Substitutions in a minibinder against a Streptomycetaceae HD domain-containing protein

Target, the HD domain-containing protein: MSAAGEEGRRYQEAPYLGCSSPLYAEKDVAHGVEHIQRILKRLEPLTVGQQLQLRWDLLYFLACFHGVADRMAEPGVRRMVKQLLTGLGWSDREITEGLAALARHLVDPHTSEENVVHDANYLEAVGALGIAKAFTTGGARGQSYERTLEIARRNLDRPVFRTTIGRRLAAERRAYAHDFLDRLARELGPVQVVDDQSARARTGSDDSPAAG

Starting binder: DDFDPSDFSDFALKIFNDFKFDLEPDPGGKNPPVFTPVDDDDDGFTMNEDTVKRFIAFFLRAVEKAGPGSDSTDAALTAAMKLAFLYNQFLDDF

A model of the two together, with the target as the first chain:
């Protein structure tokens, strides 16, 4: 096994995805390997104009282990991950900093890499996927559509996006999601039929009574 | 000055069964706190977002000061990761 081949692999997603994938085997459909693969696909679009200034090894590490950070508390899992990173050429200092970044990006990202992965994850929460997740979860909990809609509205604007591209994309996704939820709320309420003739009669500002 | 570990001693003892750490503040504040296992069976402590964030920041600062290759660094990373995961689950944001 060539050390040169291992060094080249450090900046590819495959080793990180291969090591992390088994850890997702018992996750639900919203948080499994497919979620991680979608995060990975978002890294390049979110980093347009800055890709050469970023640590792509760290981006792949954070993205692939995003949903299983708690498993790093298990000595066997942490040992396996440290062995992967050492084999890819990470120093002990880089491994320690990467594990710290994994914890930090979940809560309060500070660096460009942490901000990118944070945003890549939360883009799923604020658009069509966020709506699908809310109603899948509501169904599993036995919630009414009205209750699930209330929760979805509350949580739609909660994520704070950290990158310029992420904020722009999130605004577009939020606009769609708000429109969908507004339409759903109307369909769940009483049926209302708008009479075009009545609507036209009410549109003038000169409807005020004379002599009044 | 840095975050004072003594402000979190009751917090750490009461709510983080999985971590079971006791925080021993360093005299003079130059070294990371010493972590030892404790029994914590008090369920009365109320967690909030800001308190969890302060604990995570405390442990990550301890990691930064201690550097790689020590049991204290591994314990602090473990604590930070558990808290960050609990933070995401506890808030039920998505």

All structures and binding effects here were computed and would need experimental confirmation.

Under p.Phe94Asn, predicted binding was better than for the starting binder, and this candidate became the baseline. The binder's terminal phenylalanine had only grazed target Lys133 and Asn155; asparagine brushed Arg147, Ile151, Arg154 and Arg158. A polar residue may suit these arginine-rich surroundings. Binder Met81 also gained packing against target Ala69, and binder Asn88 a hydrogen bond to the target's Leu106 backbone.

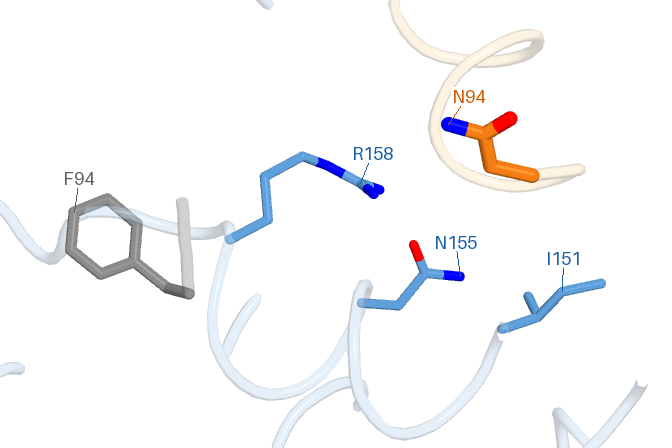
p.Phe94Asn near target Ile151, Asn155 and Arg158, with the old binder overlaid on the new pose (old side chain gray, new orange, target residues blue). Throughout, dashed lines are the polar contacts of just the one model drawn; the text counts only contacts that most of the models share.

In silico, p.Lys30Pro + p.Ala57Ile lowered affinity sharply. Binder loop position 30 had no lasting target contact either way. In helix 2, Ile57 reached toward target Asp108, which alanine had not, and binder Lys53 lost its packing there.

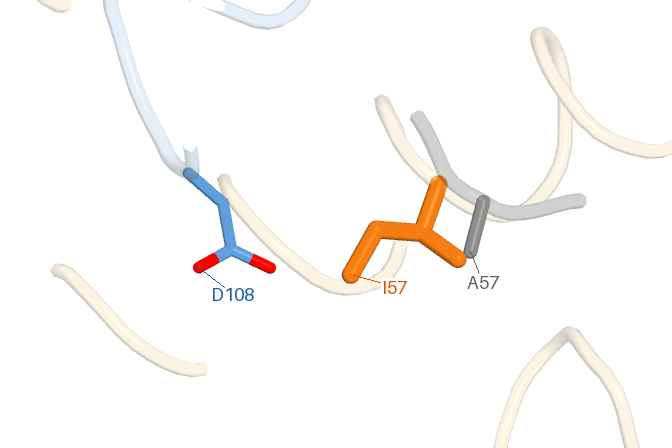
p.Ala57Ile beside target Asp108.

Checked computationally, p.Phe85Val + p.Leu91Phe looked like a wash and was not kept. In binder helix 3, Val85 packed against target Ala69 and Asp70 instead of Gly67 and Asp70. Phe91 kept the backbone hydrogen bond to target Arg158 but lost leucine's packing. The pose shifted, and new contacts, including a salt bridge from binder Glu49 to Arg158, may have compensated.

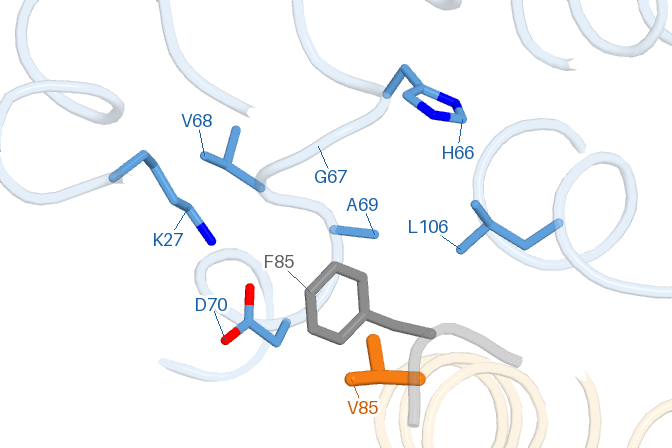
p.Phe85Val near target Gly67, Ala69 and Asp70.

According to the prediction, p.Ala57Ile + p.Phe85Lys + p.Asn88Leu bound worse than the baseline. Binder Lys85 kept contact with target Asp70 but not Gly67. Leucine's side chain cannot form hydrogen bonds, and those from binder Asn88 to target Tyr122 and the Leu106 backbone disappeared. Ile57 again grazed target Asp108, so the cause remained ambiguous.

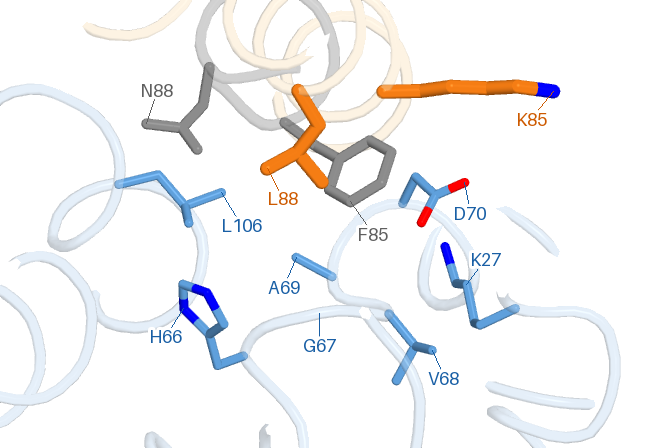
p.Phe85Lys + p.Asn88Leu near target Gly67, Asp70 and Leu106.

When p.Ala57Ile was introduced alone, modelled binding declined steeply. The isoleucine packed against target Asp108, and binder Lys53 again lost that contact. A greasy branch probably made a poor partner for the carboxylate while displacing a positively charged one. This substitution could account for the earlier loss with p.Lys30Pro + p.Ala57Ile.

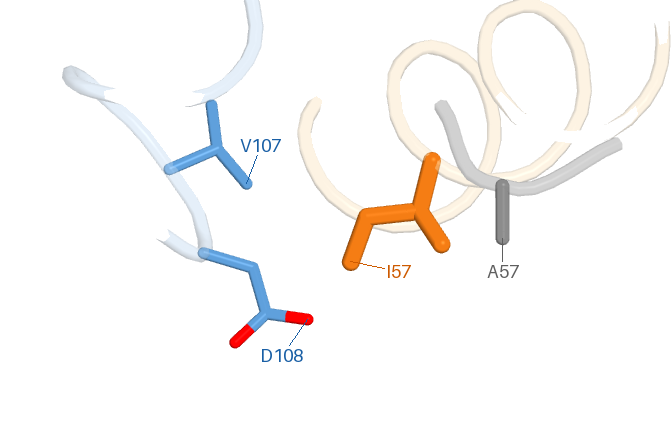
p.Ala57Ile beside target Val107 and Asp108.

It seemed that p.Asp74Trp + p.Thr78Tyr + p.Asp93Trp left predicted affinity far lower. Along binder helix 3, Asp74 had formed salt bridges with target Arg78 and Lys82, Thr78 a hydrogen bond with Arg78, and Asp93 a salt bridge with Arg141. The aromatic replacements packed against the target but lost all of these. Trp93 gained a backbone hydrogen bond to target Arg147, yet bulk apparently could not replace charge pairing.

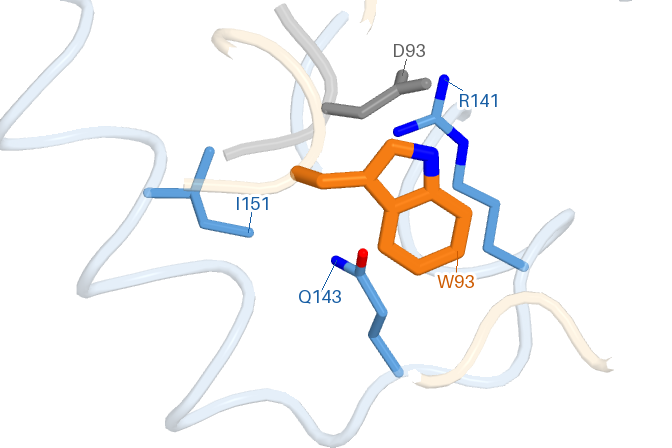
p.Asp93Trp near target Arg141, Gln143 and Ile151.

Under p.Met81Glu + p.Asn88His + p.Asp93Glu, computed binding was much worse. Binder Met81, in helix 3, had nestled among target Ala69, Met72, Leu99, Leu102 and Ala103; glutamate retained only Met72. Placing a charge in that hydrophobic pocket was probably costly. However, binder His88 also lost asparagine's hydrogen bonds, and Glu93 only skimmed target Arg141.

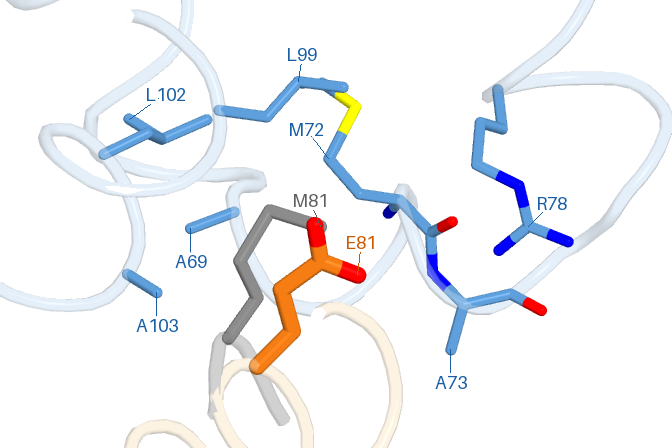
p.Met81Glu among target Ala69, Met72, Leu99, Leu102 and Ala103.

In silico, p.Ser72Gln + p.Asp74Glu + p.Asp93Glu raised affinity, giving a new baseline. Binder position 72 stayed clear of the target. Glu74 preserved the salt bridges to target Arg78 and Lys82, while Glu93 bridged to and packed against Arg141. Binder Asp92 gained a hydrogen bond to target His31. Longer acids may have reached their partners more comfortably, though no substitution could be credited individually.

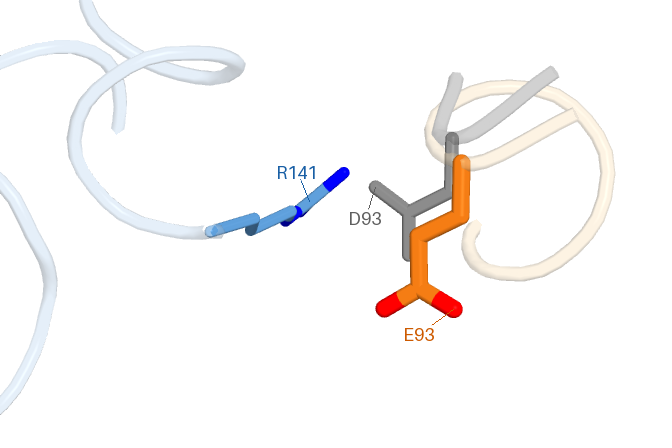
p.Asp93Glu beside target Arg141.

On checking, p.Lys53Trp + p.Ala84Phe looked like a severe downgrade in predicted binding. No reliable bound arrangement emerged. Binder Lys53 had rested against target Val107 and Asp108, and binder Ala84 against Ala103 and Leu106. Large rings at such close contacts may have prevented the helices from settling onto the target.

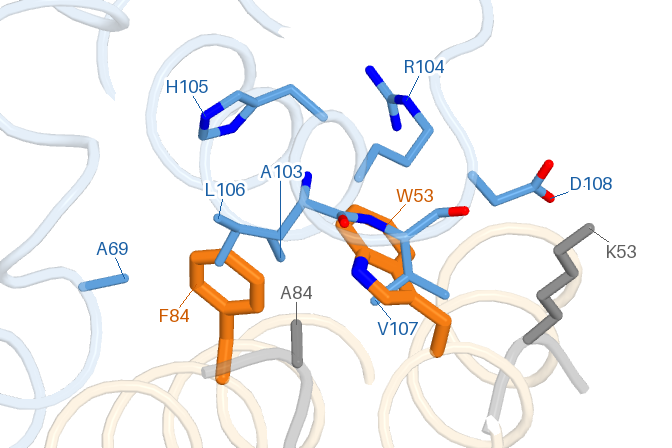
p.Lys53Trp + p.Ala84Phe, overlaid on the baseline pose, near target Ala103, Leu106, Val107 and Asp108.

The p.Lys65Arg + p.Met81Phe candidate was predicted to bind better and became the baseline. Binder position 65, in helix 2, made no persistent target contact either way. Phe81 kept methionine's pocket partners and added target Ala73 and Arg78, although neighboring binder residues gave up some packing. The ring plausibly filled the pocket more completely.

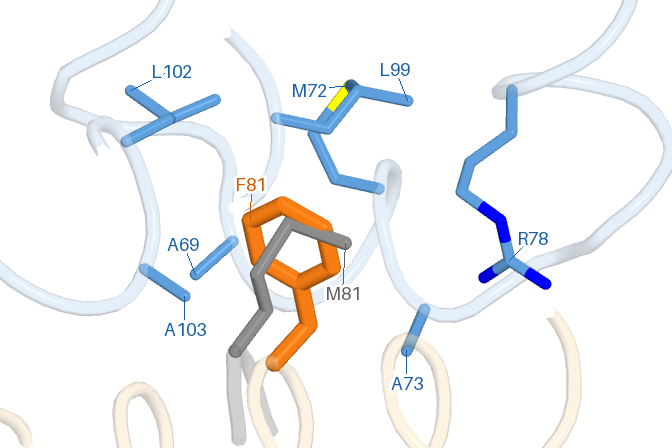
p.Met81Phe among target Met72, Ala73, Arg78, Leu99 and Leu102.

When p.Phe81Val was introduced, predicted binding declined. Valine reached only target Met72 and Ala103, and binder Glu74 and Leu77 lost a backbone hydrogen bond and packing, respectively, with target Arg78. This isolated change suggested that the pocket needed size as well as hydrophobicity.

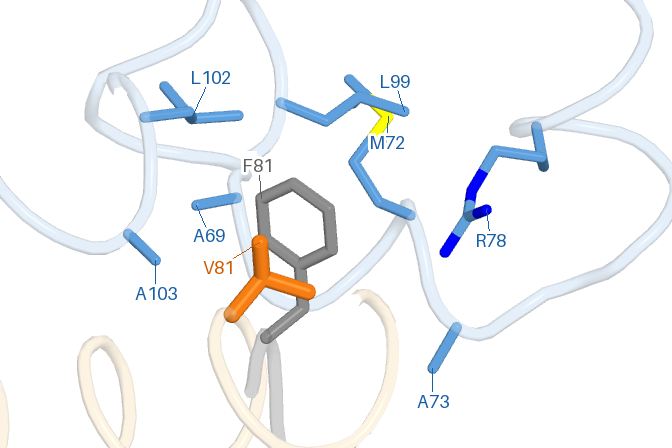
p.Phe81Val among target Met72, Leu99, Leu102 and Ala103.

It appeared that p.Ala84Glu left modelled affinity lower. Glutamate still packed against target Leu106, but brought length and charge to a nonpolar contact without gaining a salt bridge. Binder Phe81 lost contact with target Arg78, and binder Phe85 with Ala69, suggesting that helix 3 sat less snugly.

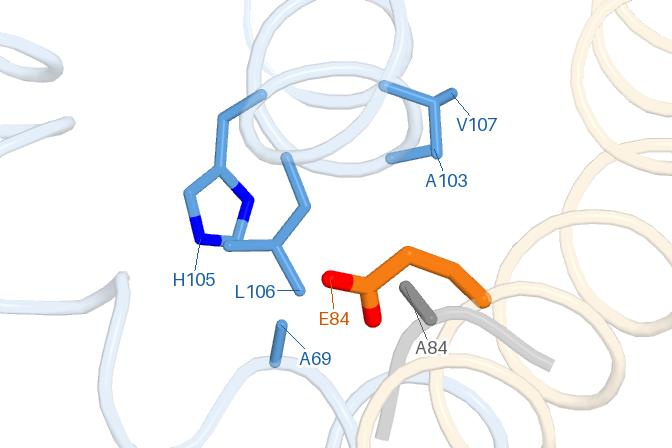
p.Ala84Glu near target Ala103, Leu106 and Val107.

Under p.Ala80Phe + p.Phe81Thr + p.Phe85Leu, predicted binding was far worse, and the binder could not be placed reliably. Binder Ala80 had lightly touched target Ala103, Phe81 had filled the pocket, and Phe85 had covered target Ala69 and Asp70. Shrinking residue 81 was a likely contributor, given the valine result, but crowding at 80 was also possible.

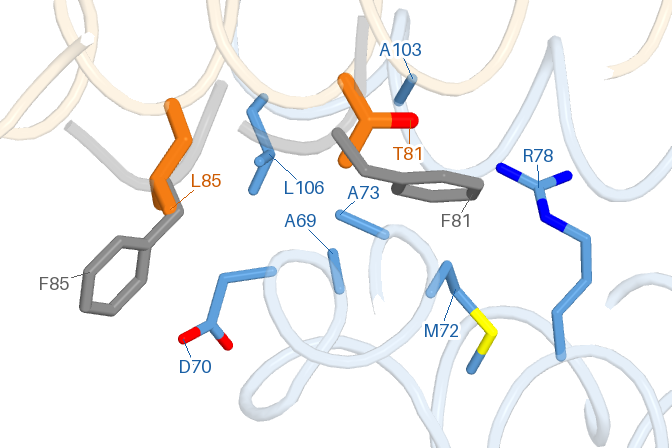
p.Phe81Thr + p.Phe85Leu near target Ala69, Asp70, Met72 and Ala103.

In silico, p.Phe11Lys left affinity essentially unaltered, and the baseline stayed. Neither residue at this position in binder helix 1 held contact with the target, which probably explained why so drastic a chemical change mattered so little.

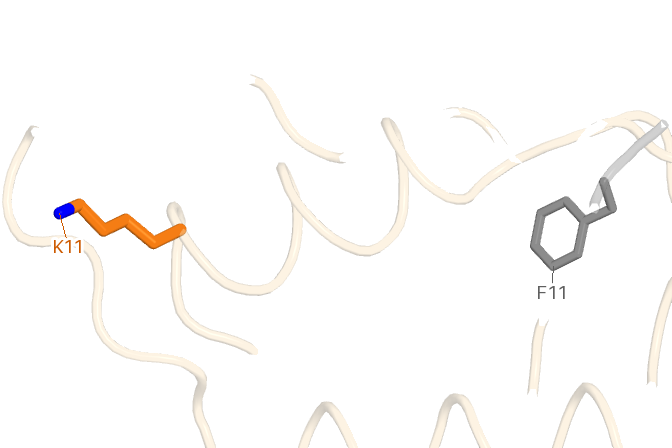
p.Phe11Lys, with the old binder overlaid on the new pose and no target residue near enough to draw.

Checked computationally, p.Tyr87Ile looked like a downgrade. Both residues packed against target Val107, but binder Val52 lost contact with Val107, and binder Ala84 and Asn88 lost their packing and hydrogen bond, respectively, with target Leu106. Tyrosine may have helped to position these neighbors along the target's Leu106–Val107 stretch.

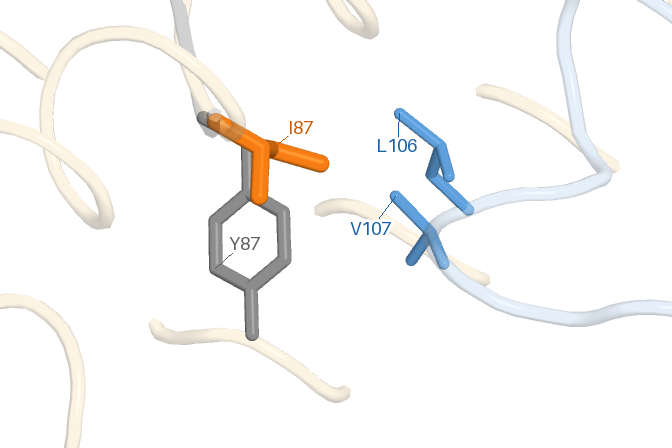
p.Tyr87Ile beside target Leu106 and Val107.

According to the prediction, p.Lys53Arg + p.Phe59Leu + p.Phe85Lys bound worse than the baseline. Binder Arg53 packed against target Val107 and Asp108 but lacked lysine's salt bridge to Asp108. Position 59 made no sustained target contact. Binder Lys85 gained a salt bridge to target Asp70 and lost packing against Ala69. The new charge pair apparently did not offset the combined losses.

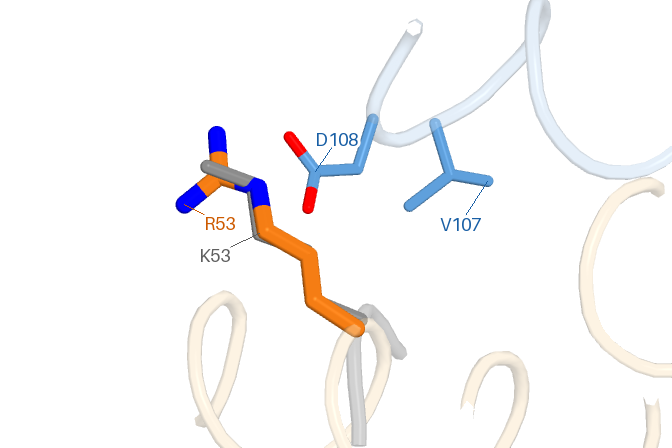
p.Lys53Arg beside target Val107 and Asp108.

The best design overall carried p.Lys65Arg + p.Ser72Gln + p.Asp74Glu + p.Met81Phe + p.Asp93Glu + p.Phe94Asn. It was predicted to bind far better than the starting binder, with a confidently modelled interface.

Final binder: DDFDPSDFSDFALKIFNDFKFDLEPDPGGKNPPVFTPVDDDDDGFTMNEDTVKRFIAFFLRAVERAGPGSDQTEAALTAAFKLAFLYNQFLDEN

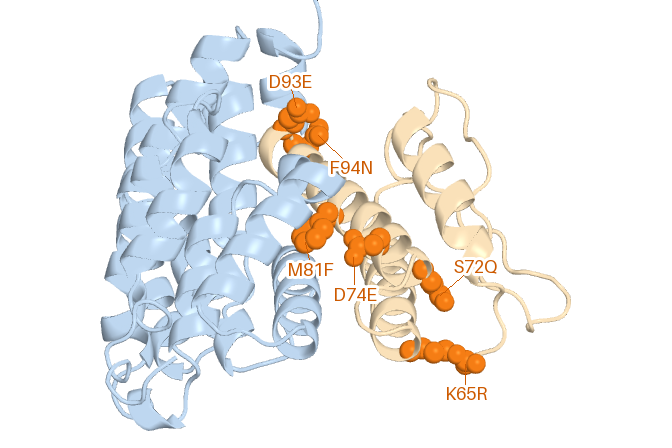
The final complex, with the target pale blue, the binder pale orange and side chains that differ from the start as orange spheres.

The predictions favored a large hydrophobic side chain at binder position 81, with phenylalanine filling the target pocket around Met72, Leu99 and Leu102. Binder Leu60, Leu77 and Phe85 packed nearby. Along target Leu106 and Val107, the preferred binder offered a small Ala84, an aromatic Tyr87 and a hydrogen-bonding Asn88, supported by Val52 and Ile56.

Around this core, the predictions favored complementary polar groups: binder Glu74 and Thr78 toward the target's Arg78 and Lys82 patch, Lys53 toward Asp108, Glu93 toward Arg141, and a polar Asn94 near Arg154 and Arg158. They disfavored enlarging binder Ala57 or Ala84 and shrinking Phe81. On the less certain evidence of combined substitutions, they also argued against putting a charge in the pocket or trading salt bridges for aromatic bulk.